Side-chain swaps in a minibinder against the UPF0102 protein D1Z90_05110

The starting design was a helical minibinder of 84 residues, modelled against the UPF0102 protein D1Z90_05110 from Gammaproteobacteria. It sat with its fourth helix and the preceding loop laid along the target's C-terminal segment. All structures and binding effects described here were computed, not measured.

Target sequence: MPITNSRAQGQYYEDKACDFLSQAGLRLVCRNYTTRQGEVDLIMRQADTLVFVEVKYRQQSQFGQAVETVTYRKQQRILAAAKHYLMTQNTQAYCRFDVIAYQADADSPLWVKNAFQEY

Starting binder sequence: MSEAEKILNNLIAGIEEILKKDISEKEKEIFRKVKAQLEELKRKGGTKEDIIRVIEEAIEEIKKVAGSMSESYYLFKLMLSRAE

Here is the predicted structure of the unmutated complex.
């Protein structure tokens, strides 16, 4: 493991996710957008769509531990951060919420597009 | 073992774990239905495209029952990513 603590590990995977999404054609808007009500790891743009991204990493993923998800509470926090961002930008952008999930021993992450929707 | 069979084994085991969670009976019924459909595909040698279709239908069903902000909706979206 080249990473020795959880903050450095989180930043490492956020950087990897940013590079991955950039190579897929998305443009970085903001990292680690944080408010009192919530936070989101990456804000990216794909054409006219703002893409709010949560980055997850599991050092080891055992078959059958599929219960580790972006919980409802975490989804609400991401949604709150997104709404706050949109208000500060005074913009009406189409939005979606994606998850990038890294697992140990995998060559590339899982990219879960539209992982959840408000409606 | 084929790629599709590896995916099927992974998804079926994942559903077995999900069924242990404290989710509604309506949600469990959908997961049980999907598990049965995946087991049938495993028996008859179904393709990745067959698996994806089963999951896509399940996503629409779970949305009606639990909504698109539910953990179950996310779990089916995760399953879809694993099948693609």
């Amino acid at each position: 493991m080249p990473i020795t603590n959880s903050r450095a590990q989180g930043q490492y995977y956020e950087d990897k996710a940013c590079d991955f999404l950039s190579q897929a054609g998305l443009r970085l808007v903001c990292r680690n957008y944080t408010t009192r009500q919530g936070e989101v790891d990456l804000i990216m743009r794909q054409a006219d769509t703002l893409v709010f991204v949560e980055v997850k990493y599991r050092q080891q993923s055992q078959f059958g531990q599929a219960v580790e998800t972006v919980t409802y509470r975490k989804q609400q926090r991401i949604l709150a951060a997104a709404k706050h961002y949109l208000m500060t930008q005074n913009t009406q952008a189409y939005c979606r919420f994606d998850v990038i999930a890294y697992q140990a021993d995998a060559d590339s992450p899982l990219w879960v597009k539209n992982a959840f929707q408000e409606y | 073992m084929s790629e599709a069979e590896k995916i099927l084994n992974n998804l079926i085991a994942g559903i077995e774990e999900i069924l242990k969670k404290d989710i509604s009976e309506k949600e469990k019924e959908i997961f049980r239905k999907v598990k049965a459909q995946l087991e049938e595909l495993k028996r008859k040698g179904g393709t990745k495209e067959d698996i994806i279709r089963v999951i896509e239908e399940a996503i629409e069903e779970i949305k009606k029952v639990a909504g698109s902000m539910s953990e179950s909706y996310y779990l089916f979206k995760l399953m879809l990513s694993r099948a693609e």

In the binder's loop, Ser68 formed a backbone hydrogen bond with target Gln117, and Met69 lay among target Tyr72, Gln75, Phe116, Gln117 and Glu118. On helix 4, Tyr73, Lys77, Ser81 and Arg82 followed the target from Phe116 back to Leu110. Binder Tyr74 met target Thr69, Val70, Val99 and Ala115, with binder Glu71 and Leu75 also reaching Thr69. On helix 1, Ala13 rested against target Phe63. Each variant was made by swapping binder residues in the best design so far, called the parent.

The first variant carried Y73W, replacing a helix 4 tyrosine that lay against target Ala115 and Phe116. With this swap, the modelled complex appeared more stable than the parent's, and Trp73 was kept. The tryptophan hydrogen-bonded to the backbone of target Asn114 and Ala115 and leaned on Gln117. Binder Met69 also gained a backbone hydrogen bond to target Gln75 while leaving Tyr72. The indole probably suited this exposed backbone because it combines a broad face with an NH donor.

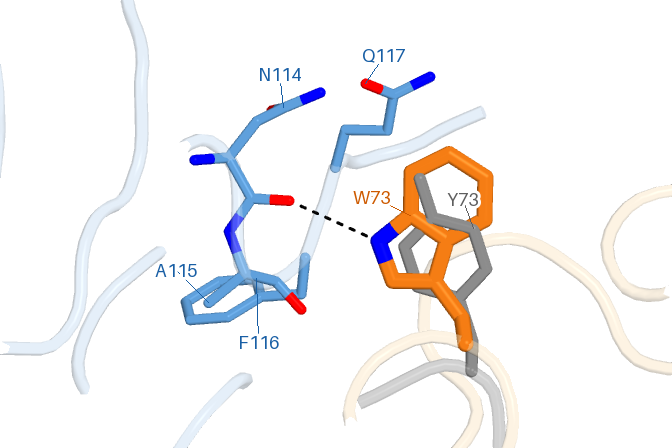
Y73W beside target Asn114, Ala115, Phe116 and Gln117, with the old side chain in gray, the new one in orange and target residues in blue. Dashes in these pictures mark polar contacts in a single prediction; the description keeps to bonds found in a majority of the models.

K77F put an aromatic ring in place of the helix 4 lysine that rested on target Asn114. Incorporating it was predicted to reduce affinity sharply, and the parent stayed. The variant could not be placed reliably on the target. A rigid, nonpolar ring may have been a poor partner for the polar asparagine.

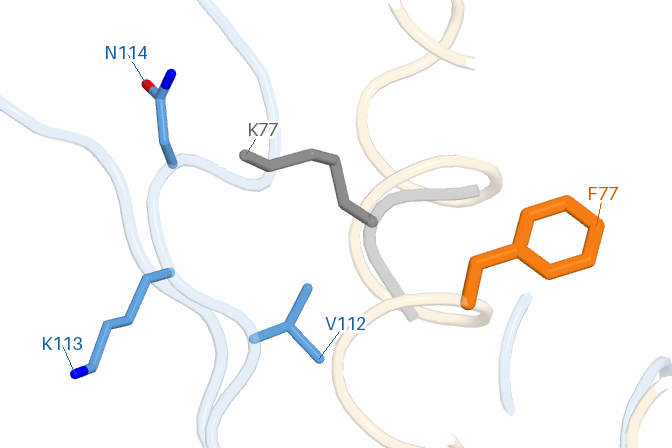
K77F, overlaid on the parent's pose, near target Val112, Lys113 and Asn114.

The next variant combined K63V and S81L. Lys63, on helix 3, had grazed target Gln117 and Tyr119, and Ser81 had made only light contact with target Leu110, Trp111 and Val112. Predicted affinity was greatly diminished versus the parent, and both swaps were dropped. No dependable pose emerged. Leucine may have crowded the target strand, or valine may have weakened helix 3, but the effects were not separated.

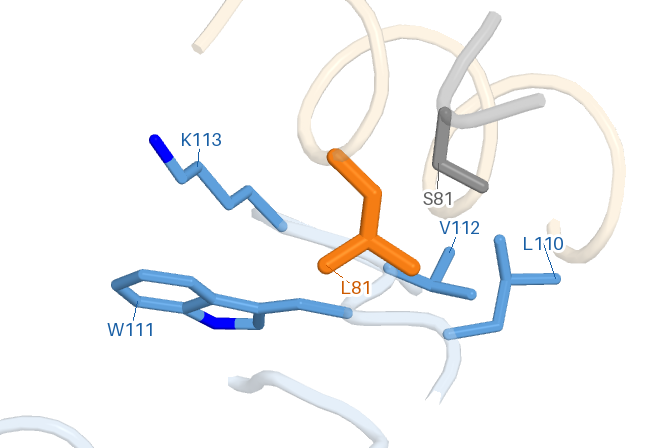
S81L, overlaid on the parent's pose, near target Leu110, Trp111, Val112 and Lys113.

K63E reversed the charge near target Gln117 and Tyr119, while R82K replaced the arginine lying against target Phe63 and Leu110. On this prediction, the pair would make binding much weaker, so neither was kept. The binder's position was uncertain. Repulsion between the new glutamate and the target's acidic Glu118 was one possibility, although either swap could have been responsible.

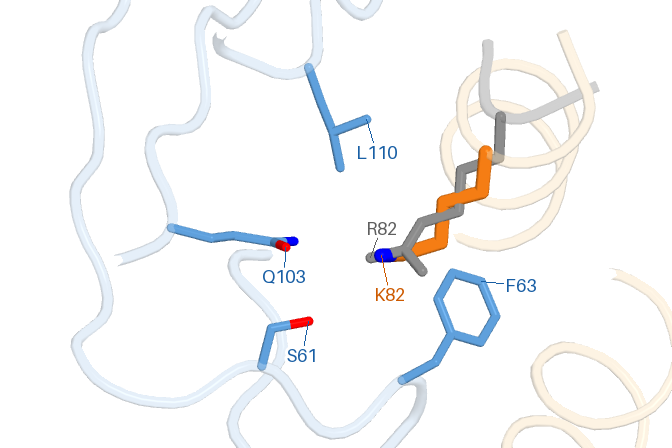
R82K with target Ser61, Phe63, Gln103 and Leu110.

Y74F removed the hydroxyl from the helix 4 tyrosine that, in the parent, sat against target Val99 and Ala115. Carrying it, the modelled complex appeared far less stable, and Tyr74 stayed. There was no trustworthy pose to inspect. The result suggested a role for the hydroxyl, but the parent's contacts did not explain it.

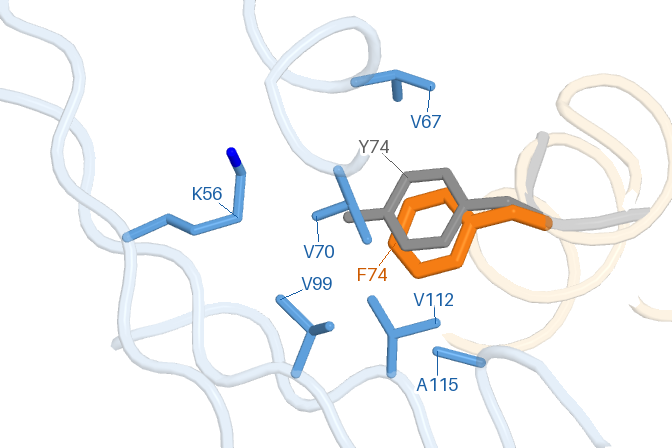
Y74F, overlaid on the parent's pose, among target Lys56, Val70, Val99 and Ala115.

M69T shortened the loop methionine that touched target Gln75, Leu79, Phe116, Gln117 and Glu118. The swap was expected to reduce affinity severely and was discarded. The variant found no well-defined seat on the target. A short, branched threonine probably could not bridge the target's helix and tail as the flexible methionine had.

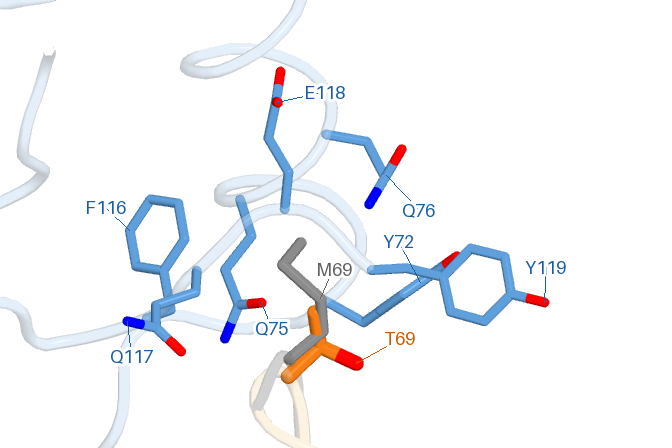
M69T among target Tyr72, Gln75, Phe116, Gln117 and Glu118.

K77W placed tryptophan where the binder's lysine met target Asn114. Computed affinity fell far below the parent's, and the lysine remained. The binding geometry was unresolved. Taken with K77F, this suggested that the site accommodated a slender, charged chain more readily than a bulky ring.

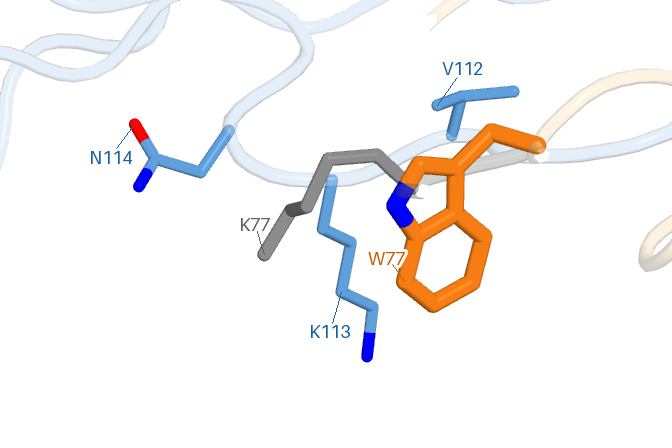
K77W, overlaid on the parent's pose, beside target Val112, Lys113 and Asn114.

S68D and L75R were made together, changing the loop serine bonded to target Gln117 and a helix 4 leucine that now touched target Val67. On this prediction, they would make binding much weaker, and the parent was retained. No reliable arrangement was obtained. Aspartate near the target's acidic tail and arginine against a nonpolar valine were both plausible costs.

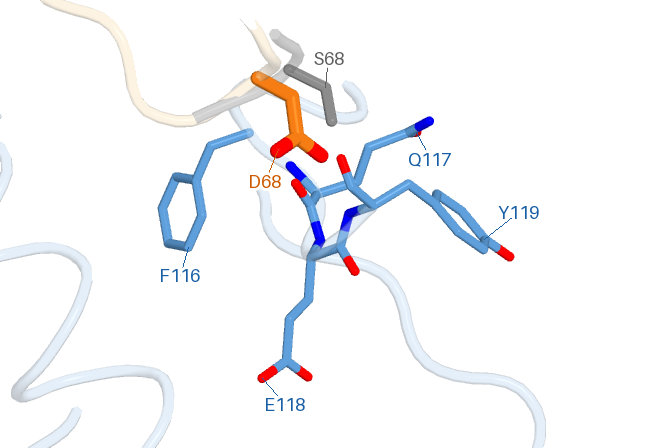
S68D, overlaid on the parent's pose, near target Phe116, Gln117, Glu118 and Tyr119.

K21T changed a binder loop lysine that had no persistent contact with the target. Carrying it, the modelled complex appeared less stable than the parent's, and the swap was set aside. Threonine made no lasting contact either, so the interface offered no explanation.

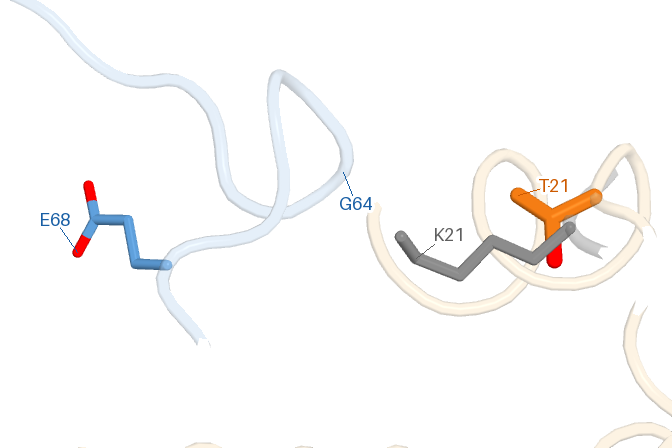
K21T shown with target Gly64 and Glu68.

S68G and R82G removed two side chains, the serine at target Gln117 and the arginine against target Phe63 and Leu110. Incorporating both was predicted to boost affinity, and this variant became the parent. Gly68 preserved the backbone-to-backbone bond with target Gln117, while Gly82 only brushed Leu110. Binder Lys63 gained a hydrogen bond to the backbone of target Tyr119, and binder Ser81 settled against target Val112. Less bulk may have let the helix sit closer, though this variant alone could not assign the gain to either swap.

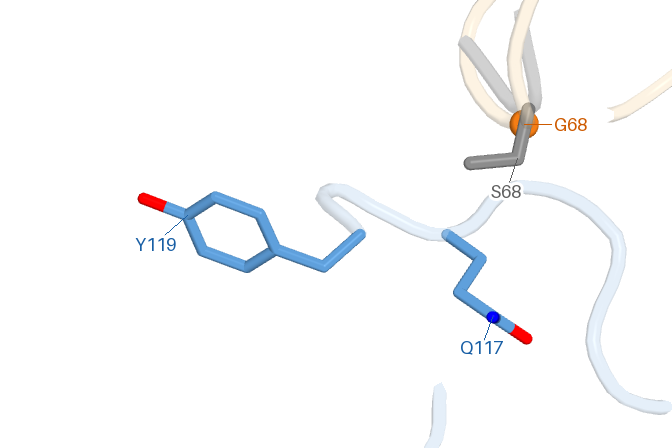
S68G beside target Gln117 and Tyr119.

W73Y returned tyrosine to the position where tryptophan bonded to the backbone of target Asn114 and Ala115. Predicted affinity was diminished versus the parent, so Trp73 stayed. Tyrosine lay against target Ala115, Phe116 and Gln117, and both it and binder Lys63 hydrogen-bonded to Gln117. Binder Met69 regained target Tyr72 but lost its bond to Gln75. The new bonds apparently did not make up for those formed with tryptophan present.

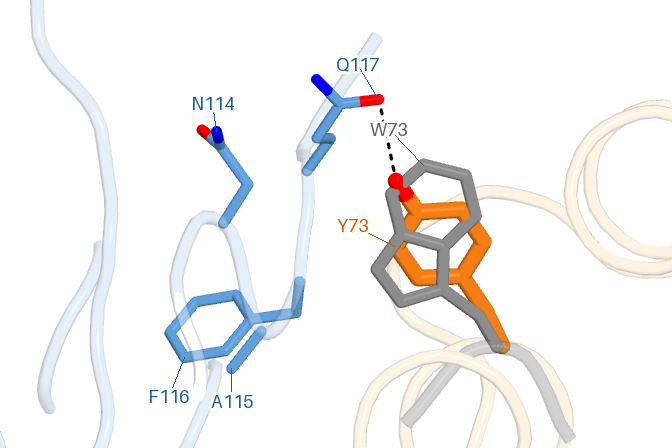
W73Y with target Asn114, Ala115, Phe116 and Gln117.

G68P and M69G altered the loop glycine paired with target Gln117 and the methionine reaching from target Gln75 and Leu79 to the tail. On this prediction, the swaps would make binding far weaker, and neither was carried forward. The binder could not be positioned with any certainty. Proline restricts the backbone and lacks an amide hydrogen, while glycine removes all of methionine's side-chain packing, so either could have unseated the loop.

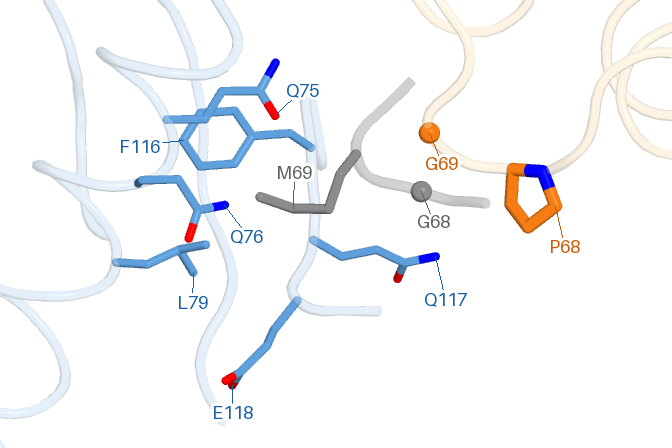
G68P and M69G near target Gln75, Leu79, Phe116, Gln117 and Glu118.

W73N and K77R replaced the tryptophan bonded to target Asn114 and Ala115 and the lysine resting on Asn114. With both, the modelled complex appeared much less stable, and the parent stood. Arg77 contacted those two target residues and hydrogen-bonded to the Asn114 backbone, but Asn73 scarcely reached target Ala115 and Phe116. Binder Leu11 and Met69 picked up target Phe63 and Tyr72, respectively, while binder Lys63 lost its bond to target Tyr119. Losing the indole may have outweighed anything arginine added, although neither swap was tested alone.

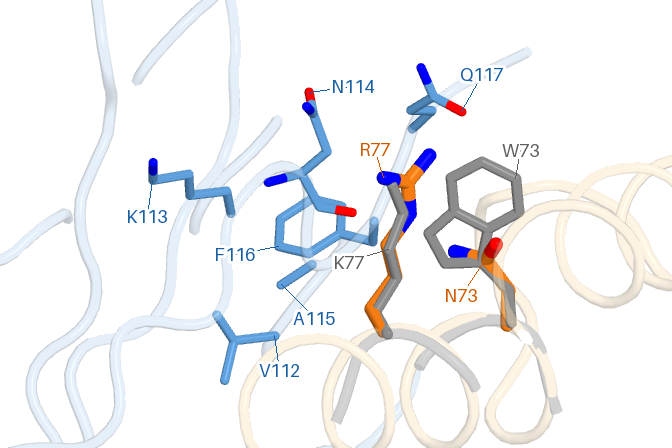
W73N and K77R along target Val112 through Gln117.

S81A removed the hydroxyl from the helix 4 serine facing target Val112. Incorporating it was predicted to boost affinity, and Ala81 joined the parent. Alanine held the Val112 contact, binder Leu11 met target Phe63, and binder Lys63 exchanged its hydrogen bond to target Tyr119 for packing against it. A small, nonpolar, helix-favoring residue probably matched the valine better while taking up no extra room.

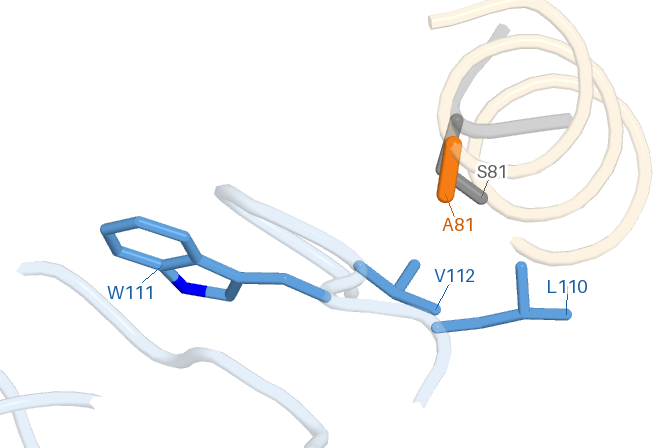
S81A facing target Leu110, Trp111 and Val112.

W73H and Y74I changed the binder's adjacent aromatics, the first contacting target Asn114, Ala115 and Gln117 and the second target Thr69, Val99 and Ala115. Computed affinity was greatly diminished, and the pair was dropped. No credible pose resulted. Histidine may have lacked the indole's reach, and isoleucine the tyrosine's flat ring and hydroxyl, but their shares in the loss were unknown.

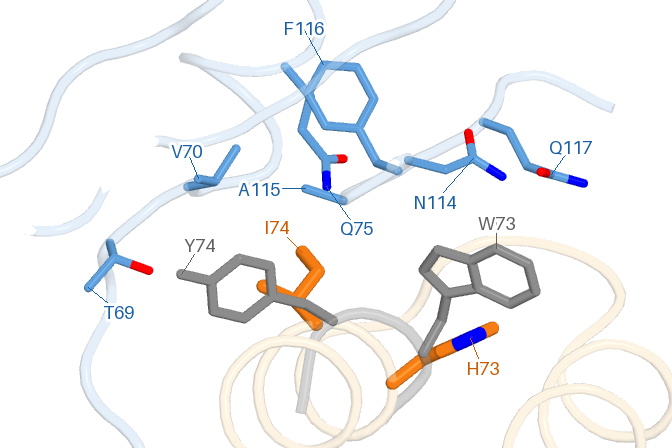
W73H and Y74I, overlaid on the parent's pose, near target Thr69, Val70, Asn114, Ala115 and Gln117.

G82R put arginine back where glycine lightly touched target Phe63 and Leu110. On this prediction, it would make binding much weaker, so Gly82 stayed. Arginine pressed against target Leu110, binder Leu11 lost target Phe63, and binder Met69 regained target Tyr72. A long, charged chain seemed to disturb the fit at this nonpolar patch, suggesting that R82G had contributed to the earlier paired gain.

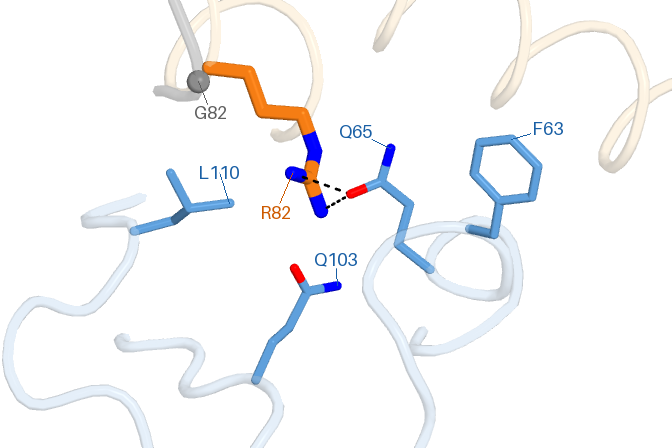
G82R with target Phe63, Gln65, Gln103 and Leu110.

G68Q added a side chain to the loop residue whose backbone paired with target Gln117. Carrying it, the modelled complex appeared about as stable as the parent's, and the parent was retained. Glutamine kept that bond, lay against Gln117 and hydrogen-bonded to the backbone of target Tyr119. Binder Leu75 reached target Val67 and binder Lys77 bonded to the target's Lys113 backbone, but binder Lys63 and Trp73 lost their packing with target Tyr119 and Gln117, respectively. Gains and losses may have cancelled, with the backbone bond mattering more than the side chain.

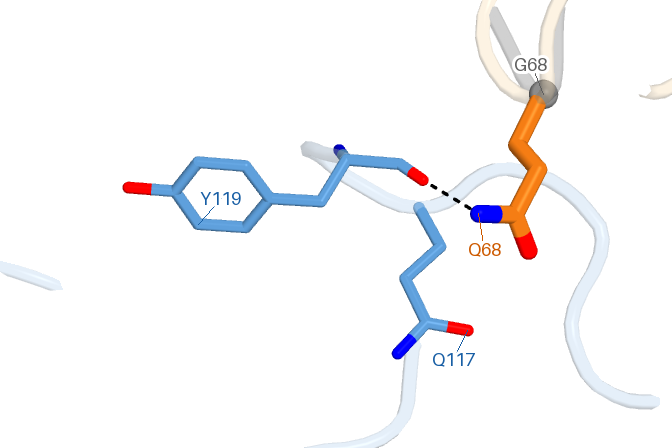
G68Q beside target Gln117 and Tyr119.

The best design overall carried S68G, Y73W, S81A and R82G. It was predicted to bind far better than the starting design, and its interface was modelled with confidence.

Final binder sequence: MSEAEKILNNLIAGIEEILKKDISEKEKEIFRKVKAQLEELKRKGGTKEDIIRVIEEAIEEIKKVAGGMSESWYLFKLMLAGAE

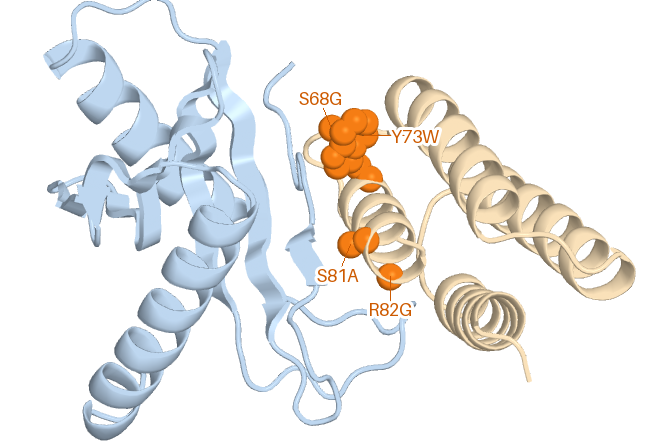
The whole final complex, with the target in pale blue, the binder in pale orange and the side chains that differ from the start as orange spheres.

The predictions favored a binder that followed the backbone of the target's C-terminal segment and covered the nonpolar surfaces beside it. In the binder's loop, this meant backbone pairing from position 68 to target Gln117, supplied about equally well by glycine or glutamine, and a long, flexible Met69 reaching target Leu79 and Phe116. On helix 4, it meant Trp73 bonding to the backbone of target Asn114 and Ala115, Tyr74 with its hydroxyl intact against target Val99, and a slender Lys77 on target Asn114. Small residues were preferred further along, with alanine at 81 facing target Val112 and glycine at 82. Binder Leu11 and Leu78 on target Phe63, and binder Lys63 on target Tyr119, completed the interface.

The predictions disfavored aromatic rings at binder position 77, threonine at 69, phenylalanine at 74, arginine at 82 and, less strongly, tyrosine at 73. Proline or aspartate at 68, still smaller residues at 73, arginine at 75, leucine at 81 and replacements of Lys63 also warranted caution, although each was seen only alongside another swap.